Interviewer: Which surface does this nanobody cover on its target, an HPt domain-containing protein from Cyanophyceae?

The target sequence is: MLSEHDLQELESTLLPALERHHLRLLAHSLRCLQQAAQGDAAMPAQEGLMAWAHQQPNLAVDPSFIPVLVEQLAKAAVQLEAIGLELHKPPLALEISDLVLWGQQQADQRLGNTLKPPEH

The starting binder is: EVQLVESGGGLVQAGGFLRLSCELRGSSFSAHYIAWFRQAPGKEREFVAGMFFGFTYSEFVKGRFTISRDNAKSTVYLQMSSLKPEDTAIYFCARESLFSPYNNEFFTIYWGRGTQVTVSS

Modelled complex:
């Protein structure tokens, strides 16, 4: 779960609402993956994510959500690994400020592309 | 195809209450990835509340709005209280998908048609 500080950092961005929501989902996923890793540097495998999710009190009351969440976390891990490579950081060492920076860079690239003449 | 049908909007005085409903139709899909957004005239859509990582609320509505669900009815609710004129907007429920049509993104948002909430002073 994101802290109030984490949420404030995400919500203070000037990003469009859809891009900000994408960062919010990535940030939630990062915090879950960090917890599931329990200090290991390696990204948790699906079995580890399933075991972690079954131990969470807020998920235990609705276990039908767990497979859906685990699938989303696995997909988020792939994107976080790519972000980590781009920022030269291990994915589980990423911070919310890193995700904000990355999201701003993606938005800036989009604006730069929309200012370029159309190809063809 | 899954459809999202919002209802429960209307005109209400400041300080009043409304309960919005979002029904998921035509799918066996669970209501686990439902969020509420709103859009005031001339502004972009903004996040209001979501339930996919526990219950998350924007700072604008925290303490006043409550999201909940009824899996038997495939319905998600937004209970709105202490309404203010700045809450006036079209409210959309949104289903988020683990599958994205965009390259390098893994989520997609499916929007309902929206329901108008108007709060008068």
């Amino acid at each position: 779960m994101l802290s109030e500080h984490d949420l404030q950092e995400l919500e203070s961005t000037l990003l469009p609402a859809l891009e900000r929501h994408h960062l919010r989902l990535l940030a939630h996923s990062l915090r879950c993956l960090q917890q599931a890793a329990q200090g290991d540097a390696a990204m948790p495998a699906q079995e580890g994510l399933m075991a972690w999710a079954h131990q969470q009190p807020n998920l235990a009351v609705d276990p039908s959500f767990i497979p859906v969440l685990v699938e989303q976390l696995a997909k988020a891990a792939v994107q976080l690994e790519a972000i980590g490579l781009e920022l030269h950081k291990p994915p589980l060492a990423l911070e919310i400020s890193d995700l904000v920076l990355w999201g701003q860079q993606q938005a800036d690239q989009r604006l730069g592309n929309t200012l370029k003449p159309p190809e063809h | 195809e899954v459809q999202l049908v919002e209802s429960g909007g209307g005109l209400v005085q400041a300080g009043g209450f409304l309960r919005l409903s979002c029904e998921l139709r035509g799918s066996s899909f669970s209501a686990h990835y439902i969020a509420w957004f709103r859009q005031a005239p001339g502004k972009e859509r903004e996040f209001v509340a979501g339930m996919f990582f526990g219950f998350t609320y924007s700072e604008f509505v925290k303490g006043r709005f409550t999201i909940s669900r009824d899996n038997a009815k495939s319905t998600v609710y937004l209970q709105m209280s202490s309404l203010k004129p700045e809450d006036t907007a079209i409210y959309f429920c949104a289903r988020e998908s683990l599958f994205s049509p965009y390259n390098n993104e893994f989520f997609t948002i499916y929007w309902g048609r929206g329901t108008q909430v108007t709060v008068s002073s």

Designer: A mostly helical face. The binder's CDR3 lies against target Leu18, His21, His22, Leu25 and Gln79, while CDR1 and CDR2 reach Leu25, His28, Cys32, Val68, Leu69 and Gln72. The framework also meets target His21 and forms a salt bridge with Asp62. Nanobody numbering here is simply sequential. All structures and binding effects are model predictions, not experimental findings.

Interviewer: What's the binding outcome of p.Leu98His, in CDR3?

Designer: A predicted reduction from the baseline, our best design so far. Leu98 only grazes target Gln72 and Lys75, and with histidine the binder has no reliable placement. Such light contacts hardly explain the loss.

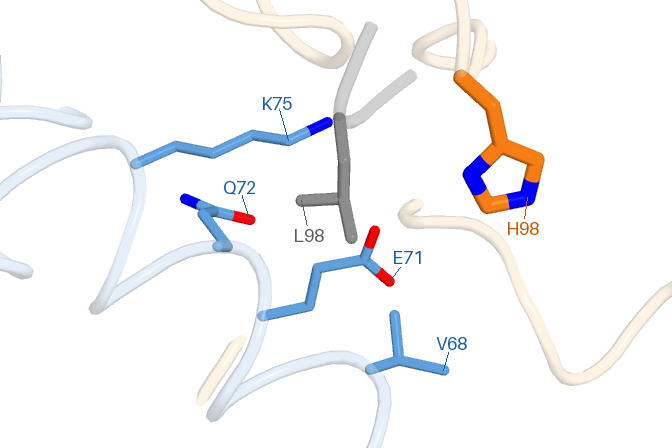
The p.Leu98His variant is overlaid on the earlier pose near Gln72 and Lys75, with the old side chain gray, the new one orange and target residues blue. Throughout, dashed lines are the polar contacts of just the one model drawn; the text follows the consensus of the predictions, so the two can differ.

Interviewer: Does p.Glu96Tyr, also in CDR3, make this a better binder?

Designer: No, a worse one, the model predicts. Glu96 hydrogen-bonds to target His21 and rests against it and Leu25. The variant's pose is uncertain, but a bulky ring probably cannot replace a carboxylate beside that histidine.

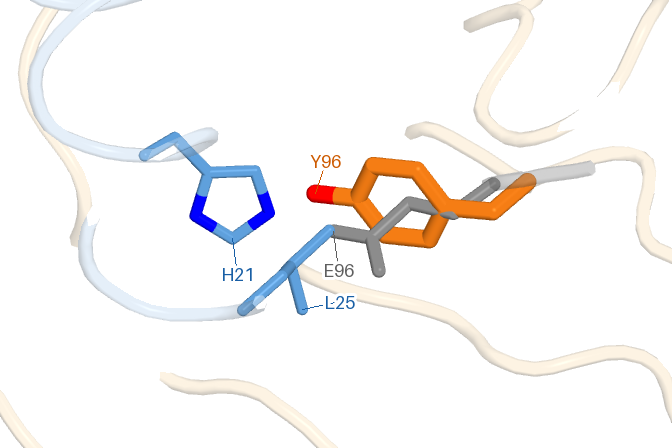
The p.Glu96Tyr variant is overlaid on the earlier pose beside target His21 and Leu25.

Interviewer: Is the version with p.Leu98Gln and p.Phe106Ala a better binder than the baseline?

Designer: No, it's predicted to be poorer. In CDR3, Leu98 brushes target Gln72 and Lys75, and Phe106 leans on Gln79. No dependable pose emerges without them. Both mutations remove hydrophobic surface, and either could be responsible.

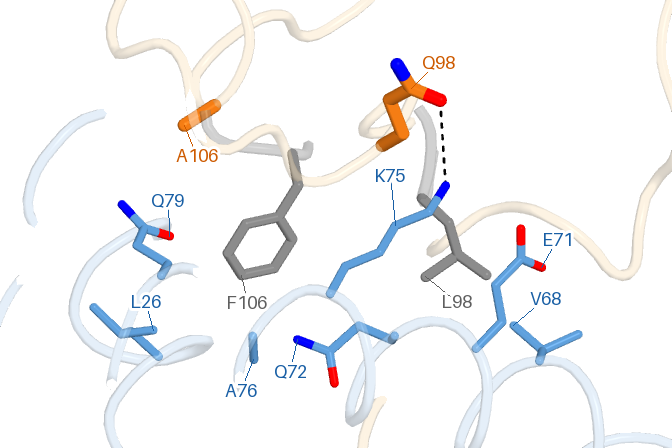
Mutations p.Leu98Gln and p.Phe106Ala appear with target Gln72, Lys75 and Gln79.

Interviewer: What is the predicted binding consequence of p.Ser97Glu?

Designer: Improvement, so this becomes the baseline. Neither side chain at this CDR3 position holds a steady target contact, and framework Phe47 loses its contact with target Arg24. The contacts leave the gain unexplained.

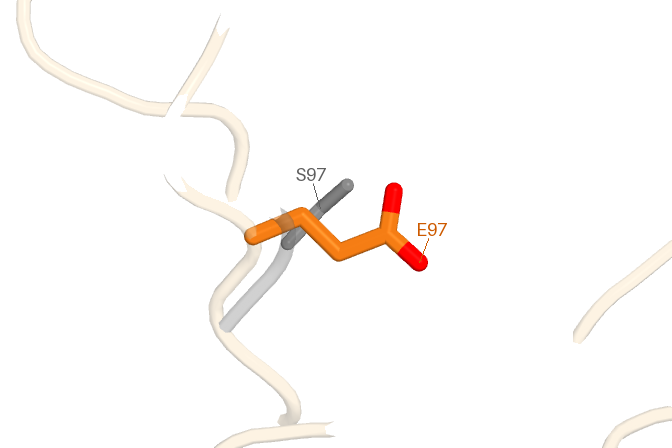
Mutation p.Ser97Glu is shown with the old binder overlaid on the new pose and no target residue close enough to draw.

Interviewer: What's the binding outcome of p.Phe52Thr, in CDR2?

Designer: No meaningful predicted shift, so Phe52 stays. Its ring touches target Leu25, His28 and Gln72, whereas threonine keeps only Leu25. Framework Asn71 gains a hydrogen bond to target Ser64, which may compensate. The ring seems dispensable.

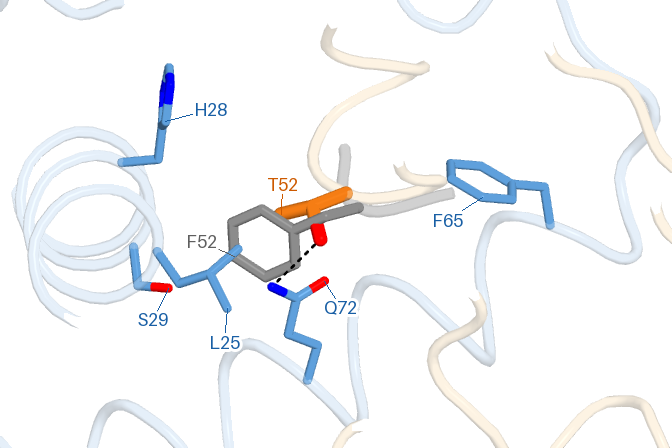
Mutation p.Phe52Thr appears with target Leu25, His28 and Gln72.

Interviewer: Do p.Phe52Leu and p.Phe53Arg together make a better binder?

Designer: No, a far worse one in the predictions, with no trustworthy pose. Besides the Phe52 contacts, the pair puts at risk those of Phe53, which include target His28, Cys32, Leu69 and Leu73. Burying arginine's charge on that largely nonpolar patch is a plausible cost, though the mutations aren't separated.

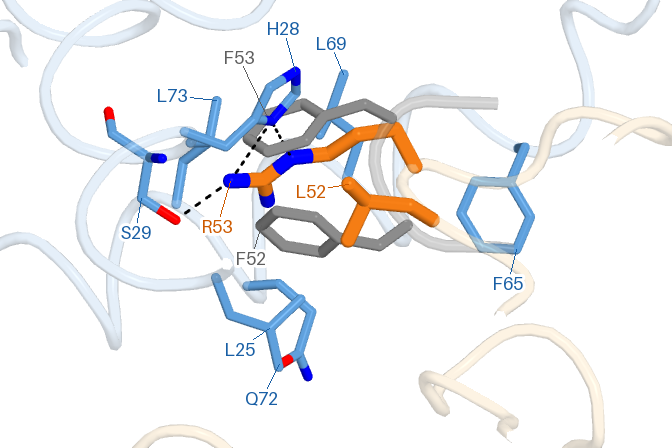
Mutations p.Phe52Leu and p.Phe53Arg appear with target Leu25, His28, Leu69 and Leu73.

Interviewer: Is the p.Ser30Tyr version, changed in CDR1, better than the baseline?

Designer: No, it's expected to bind more poorly. Ser30 skims target Val68, while tyrosine settles against Val68 and Ser64, and binder Glu96 picks up target Leu25. Contact increases, so it doesn't account for the decline.

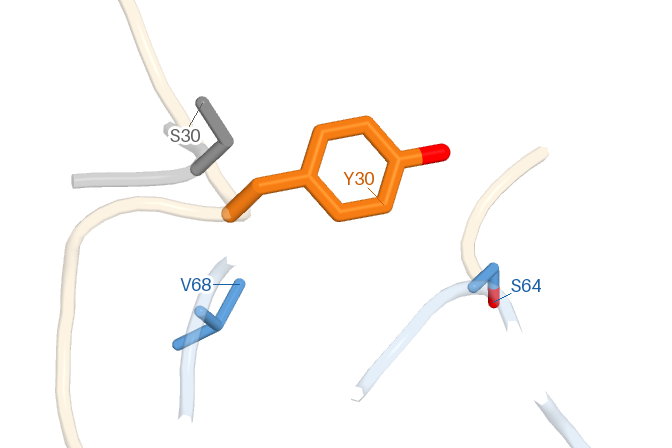
Mutation p.Ser30Tyr appears with target Ser64 and Val68.

Interviewer: Can you sum up the predicted binding consequence of p.Phe52Lys?

Designer: Decline, and a large one. Phe52 sits against target Leu25, His28 and Gln72, and the lysine variant cannot be placed with confidence. Since threonine is tolerated, the likely trouble is a long, charged side chain beside Leu25, more than the missing ring.

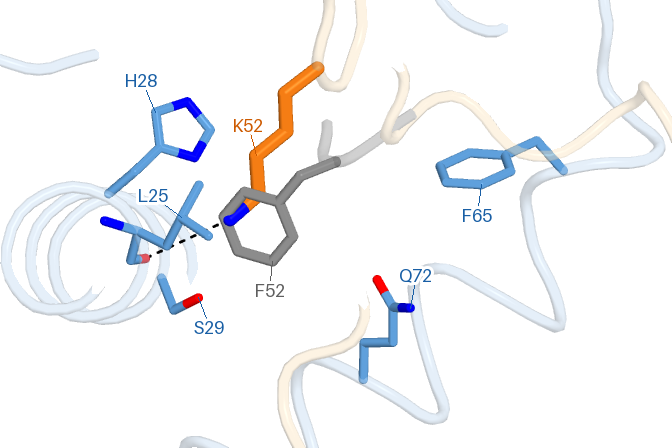
Mutation p.Phe52Lys appears with target Leu25, His28 and Gln72.

Interviewer: What's the binding outcome of p.Phe106Tyr?

Designer: No meaningful shift is predicted, so the baseline stands. There, Phe106 contacts target Trp102 and Gln106. Tyrosine contacts His22, Gln79 and Trp102 instead. Backbone hydrogen bonds to target Gln79 appear from both it and binder Phe99, and Phe47 regains target Arg24, all without evident benefit.

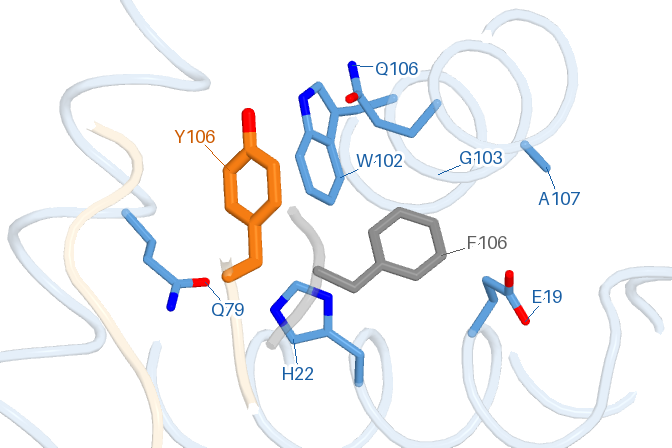
Mutation p.Phe106Tyr appears with target His22, Gln79, Trp102 and Gln106.

Interviewer: Does p.Leu98Ser make this a better binder?

Designer: No, a worse one by prediction. In this baseline Leu98 nestles against target Lys75 and Ala76, and serine leaves the pose unresolved. Histidine, glutamine in a pair, and now serine all fare badly, suggesting that the position needs a nonpolar side chain.

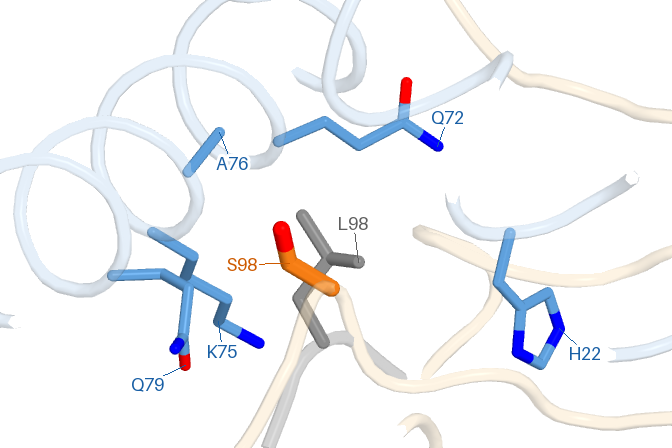
Mutation p.Leu98Ser appears with target Lys75 and Ala76.

Interviewer: Is the p.Phe106Trp version a better binder than the baseline?

Designer: Yes, it's the better predicted binder, and it carries forward. Where phenylalanine meets target Trp102 and Gln106, tryptophan spans His22, Gln79, Ala82, Ile83 and Trp102. Binder Phe107 gains target His21 and Phe47 regains Arg24, while Phe37 loses Leu18. The backbone bonds to Gln79 also form, but tyrosine has those too. The advantage probably comes from the larger ring reaching nonpolar Ala82 and Ile83.

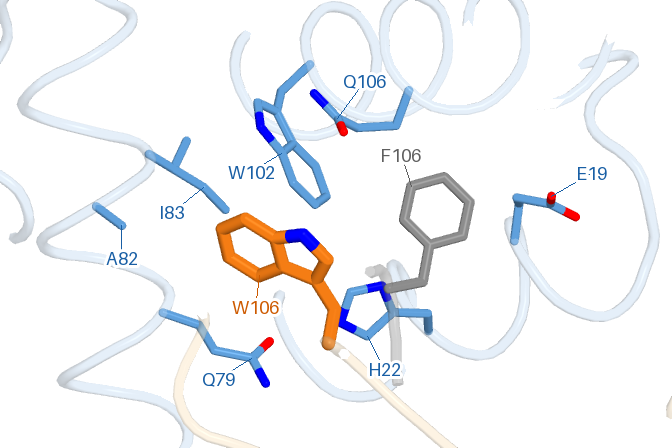
Mutation p.Phe106Trp appears with target His22, Gln79, Ala82, Ile83 and Trp102.

Interviewer: What is the computed binding consequence of p.Tyr33Leu with p.Phe53Leu?

Designer: Improvement, and both join the baseline. In CDR1, Tyr33 touches only target Gln72, whereas leucine adds Phe65, Val68 and Leu69. Phe53, which by now lies toward target Cys32, Trp52 and Leu59, gives way to a leucine against His28, Ser29, Cys32 and Leu73.

Elsewhere, binder Asn71 bonds to target Ser64, the Leu98 backbone bonds to Gln72, and Pro101 reaches Gln79. Binder Phe52 loses target His28, and Glu96 stops packing against His21. Smaller aliphatic side chains may seat the loops better, but neither mutation can be credited alone.

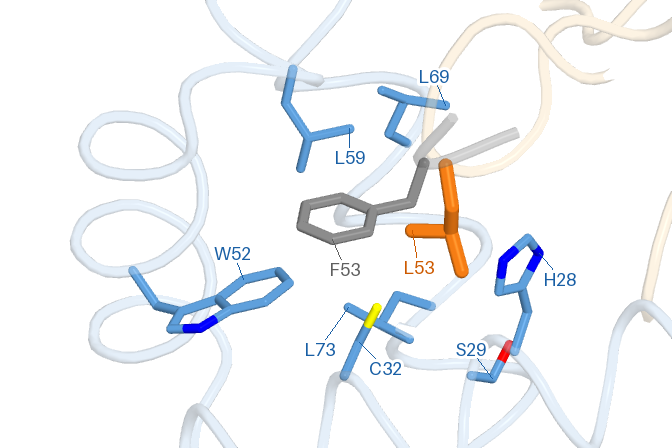
Mutation p.Phe53Leu appears with target His28, Ser29, Cys32 and Leu73.

Interviewer: What's the binding outcome of p.Phe55Ile, in CDR2?

Designer: A predicted reduction. Neither residue touches the target steadily, yet other contacts move. Binder Leu53 trades target Leu73 for Leu69, Pro101 loses Gln79 and Trp106 loses Ile83, while Phe52 and Glu96 recover their packing on His28 and His21. Phe55 may help by shaping its loop.

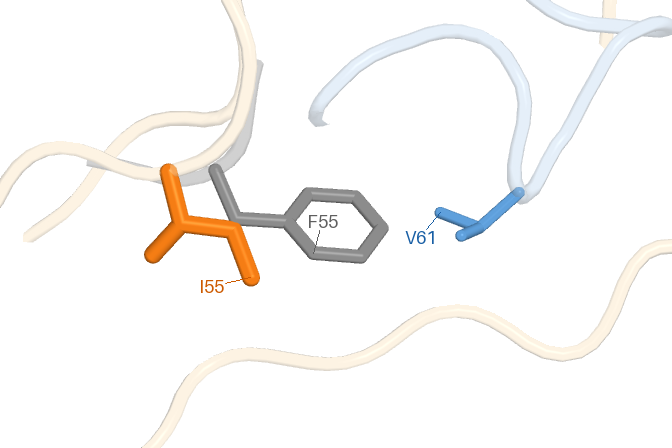
Mutation p.Phe55Ile appears with target Val61.

Interviewer: Does p.Ala31Tyr, in CDR1, make this a better binder?

Designer: No, it's no different in the model, so Ala31 stays. Tyrosine turns a glancing touch on target Val68 into firmer contact, and binder Pro101 gains target Ala82. There seems to be room for a ring, but no reward.

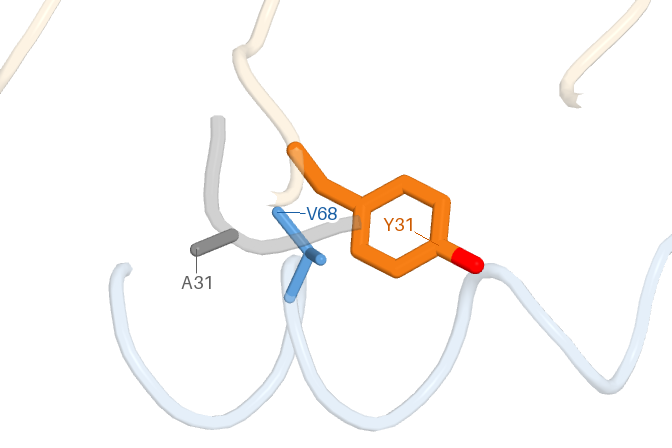
Mutation p.Ala31Tyr appears with target Val68.

Interviewer: Is the p.Leu33Val version a better binder than the baseline?

Designer: Yes, it's predicted to be better, and it is kept. Leucine presses on target Phe65, Val68, Leu69 and Gln72, which valine only brushes. Lighter contact doesn't itself explain a gain, though a compact side chain might relieve crowding.

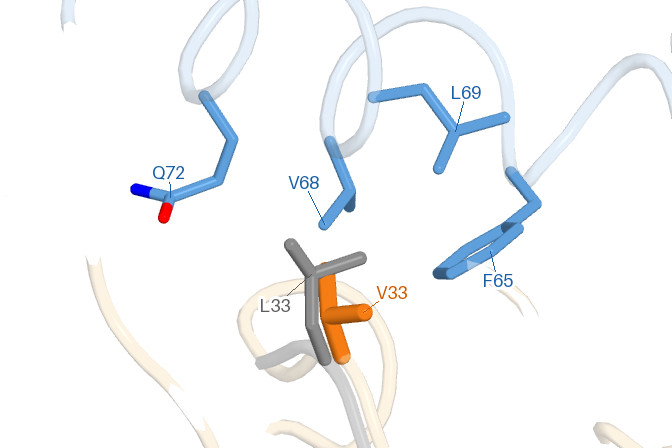
Mutation p.Leu33Val appears with target Phe65, Val68, Leu69 and Gln72.

Interviewer: Which design is best overall?

Designer: That last variant, which differs from the start by p.Tyr33Val, p.Phe53Leu, p.Ser97Glu and p.Phe106Trp. It is predicted to bind far better, with a confidently modelled interface.

Its sequence is: EVQLVESGGGLVQAGGFLRLSCELRGSSFSAHVIAWFRQAPGKEREFVAGMFLGFTYSEFVKGRFTISRDNAKSTVYLQMSSLKPEDTAIYFCAREELFSPYNNEWFTIYWGRGTQVTVSS

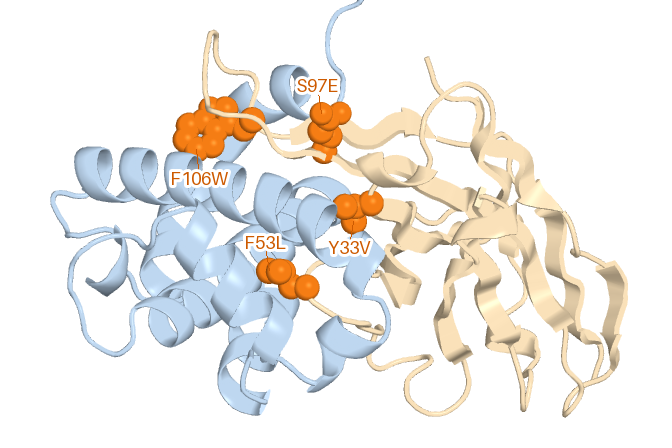
The whole final complex shows the target in pale blue, the binder in pale orange and side chains that differ from the start as orange spheres.

Interviewer: So what does this target want from a binder?

Designer: The predictions favor tryptophan at binder position 106, covering the patch around target Ala82, Ile83 and Trp102. They favor Leu98 against target Ala76 and Glu96 hydrogen-bonded to His21, with CDR3 backbone bonds to Gln72 and Gln79. Binder Phe107 and Ile109 cover target His21, His22, Leu25 and Leu18. In the framework, Phe37 and Phe47 meet target His21, while Arg69 and Asn71 make polar links to Asp62.

Position 33 does best with compact valine, and 52 takes phenylalanine or threonine beside target Leu25. Leucine at 53 fits against target Cys32 and Leu73, though its own contribution isn't isolated. Glu97 and Phe55 are favored despite lacking steady contacts.

The predictions argue against polar residues at 98, tyrosine at 30 or 96, and positive charge at 52 and possibly 53. Extra contact alone is a poor guide on this surface, where added bulk pays off at 106 but not in CDR1.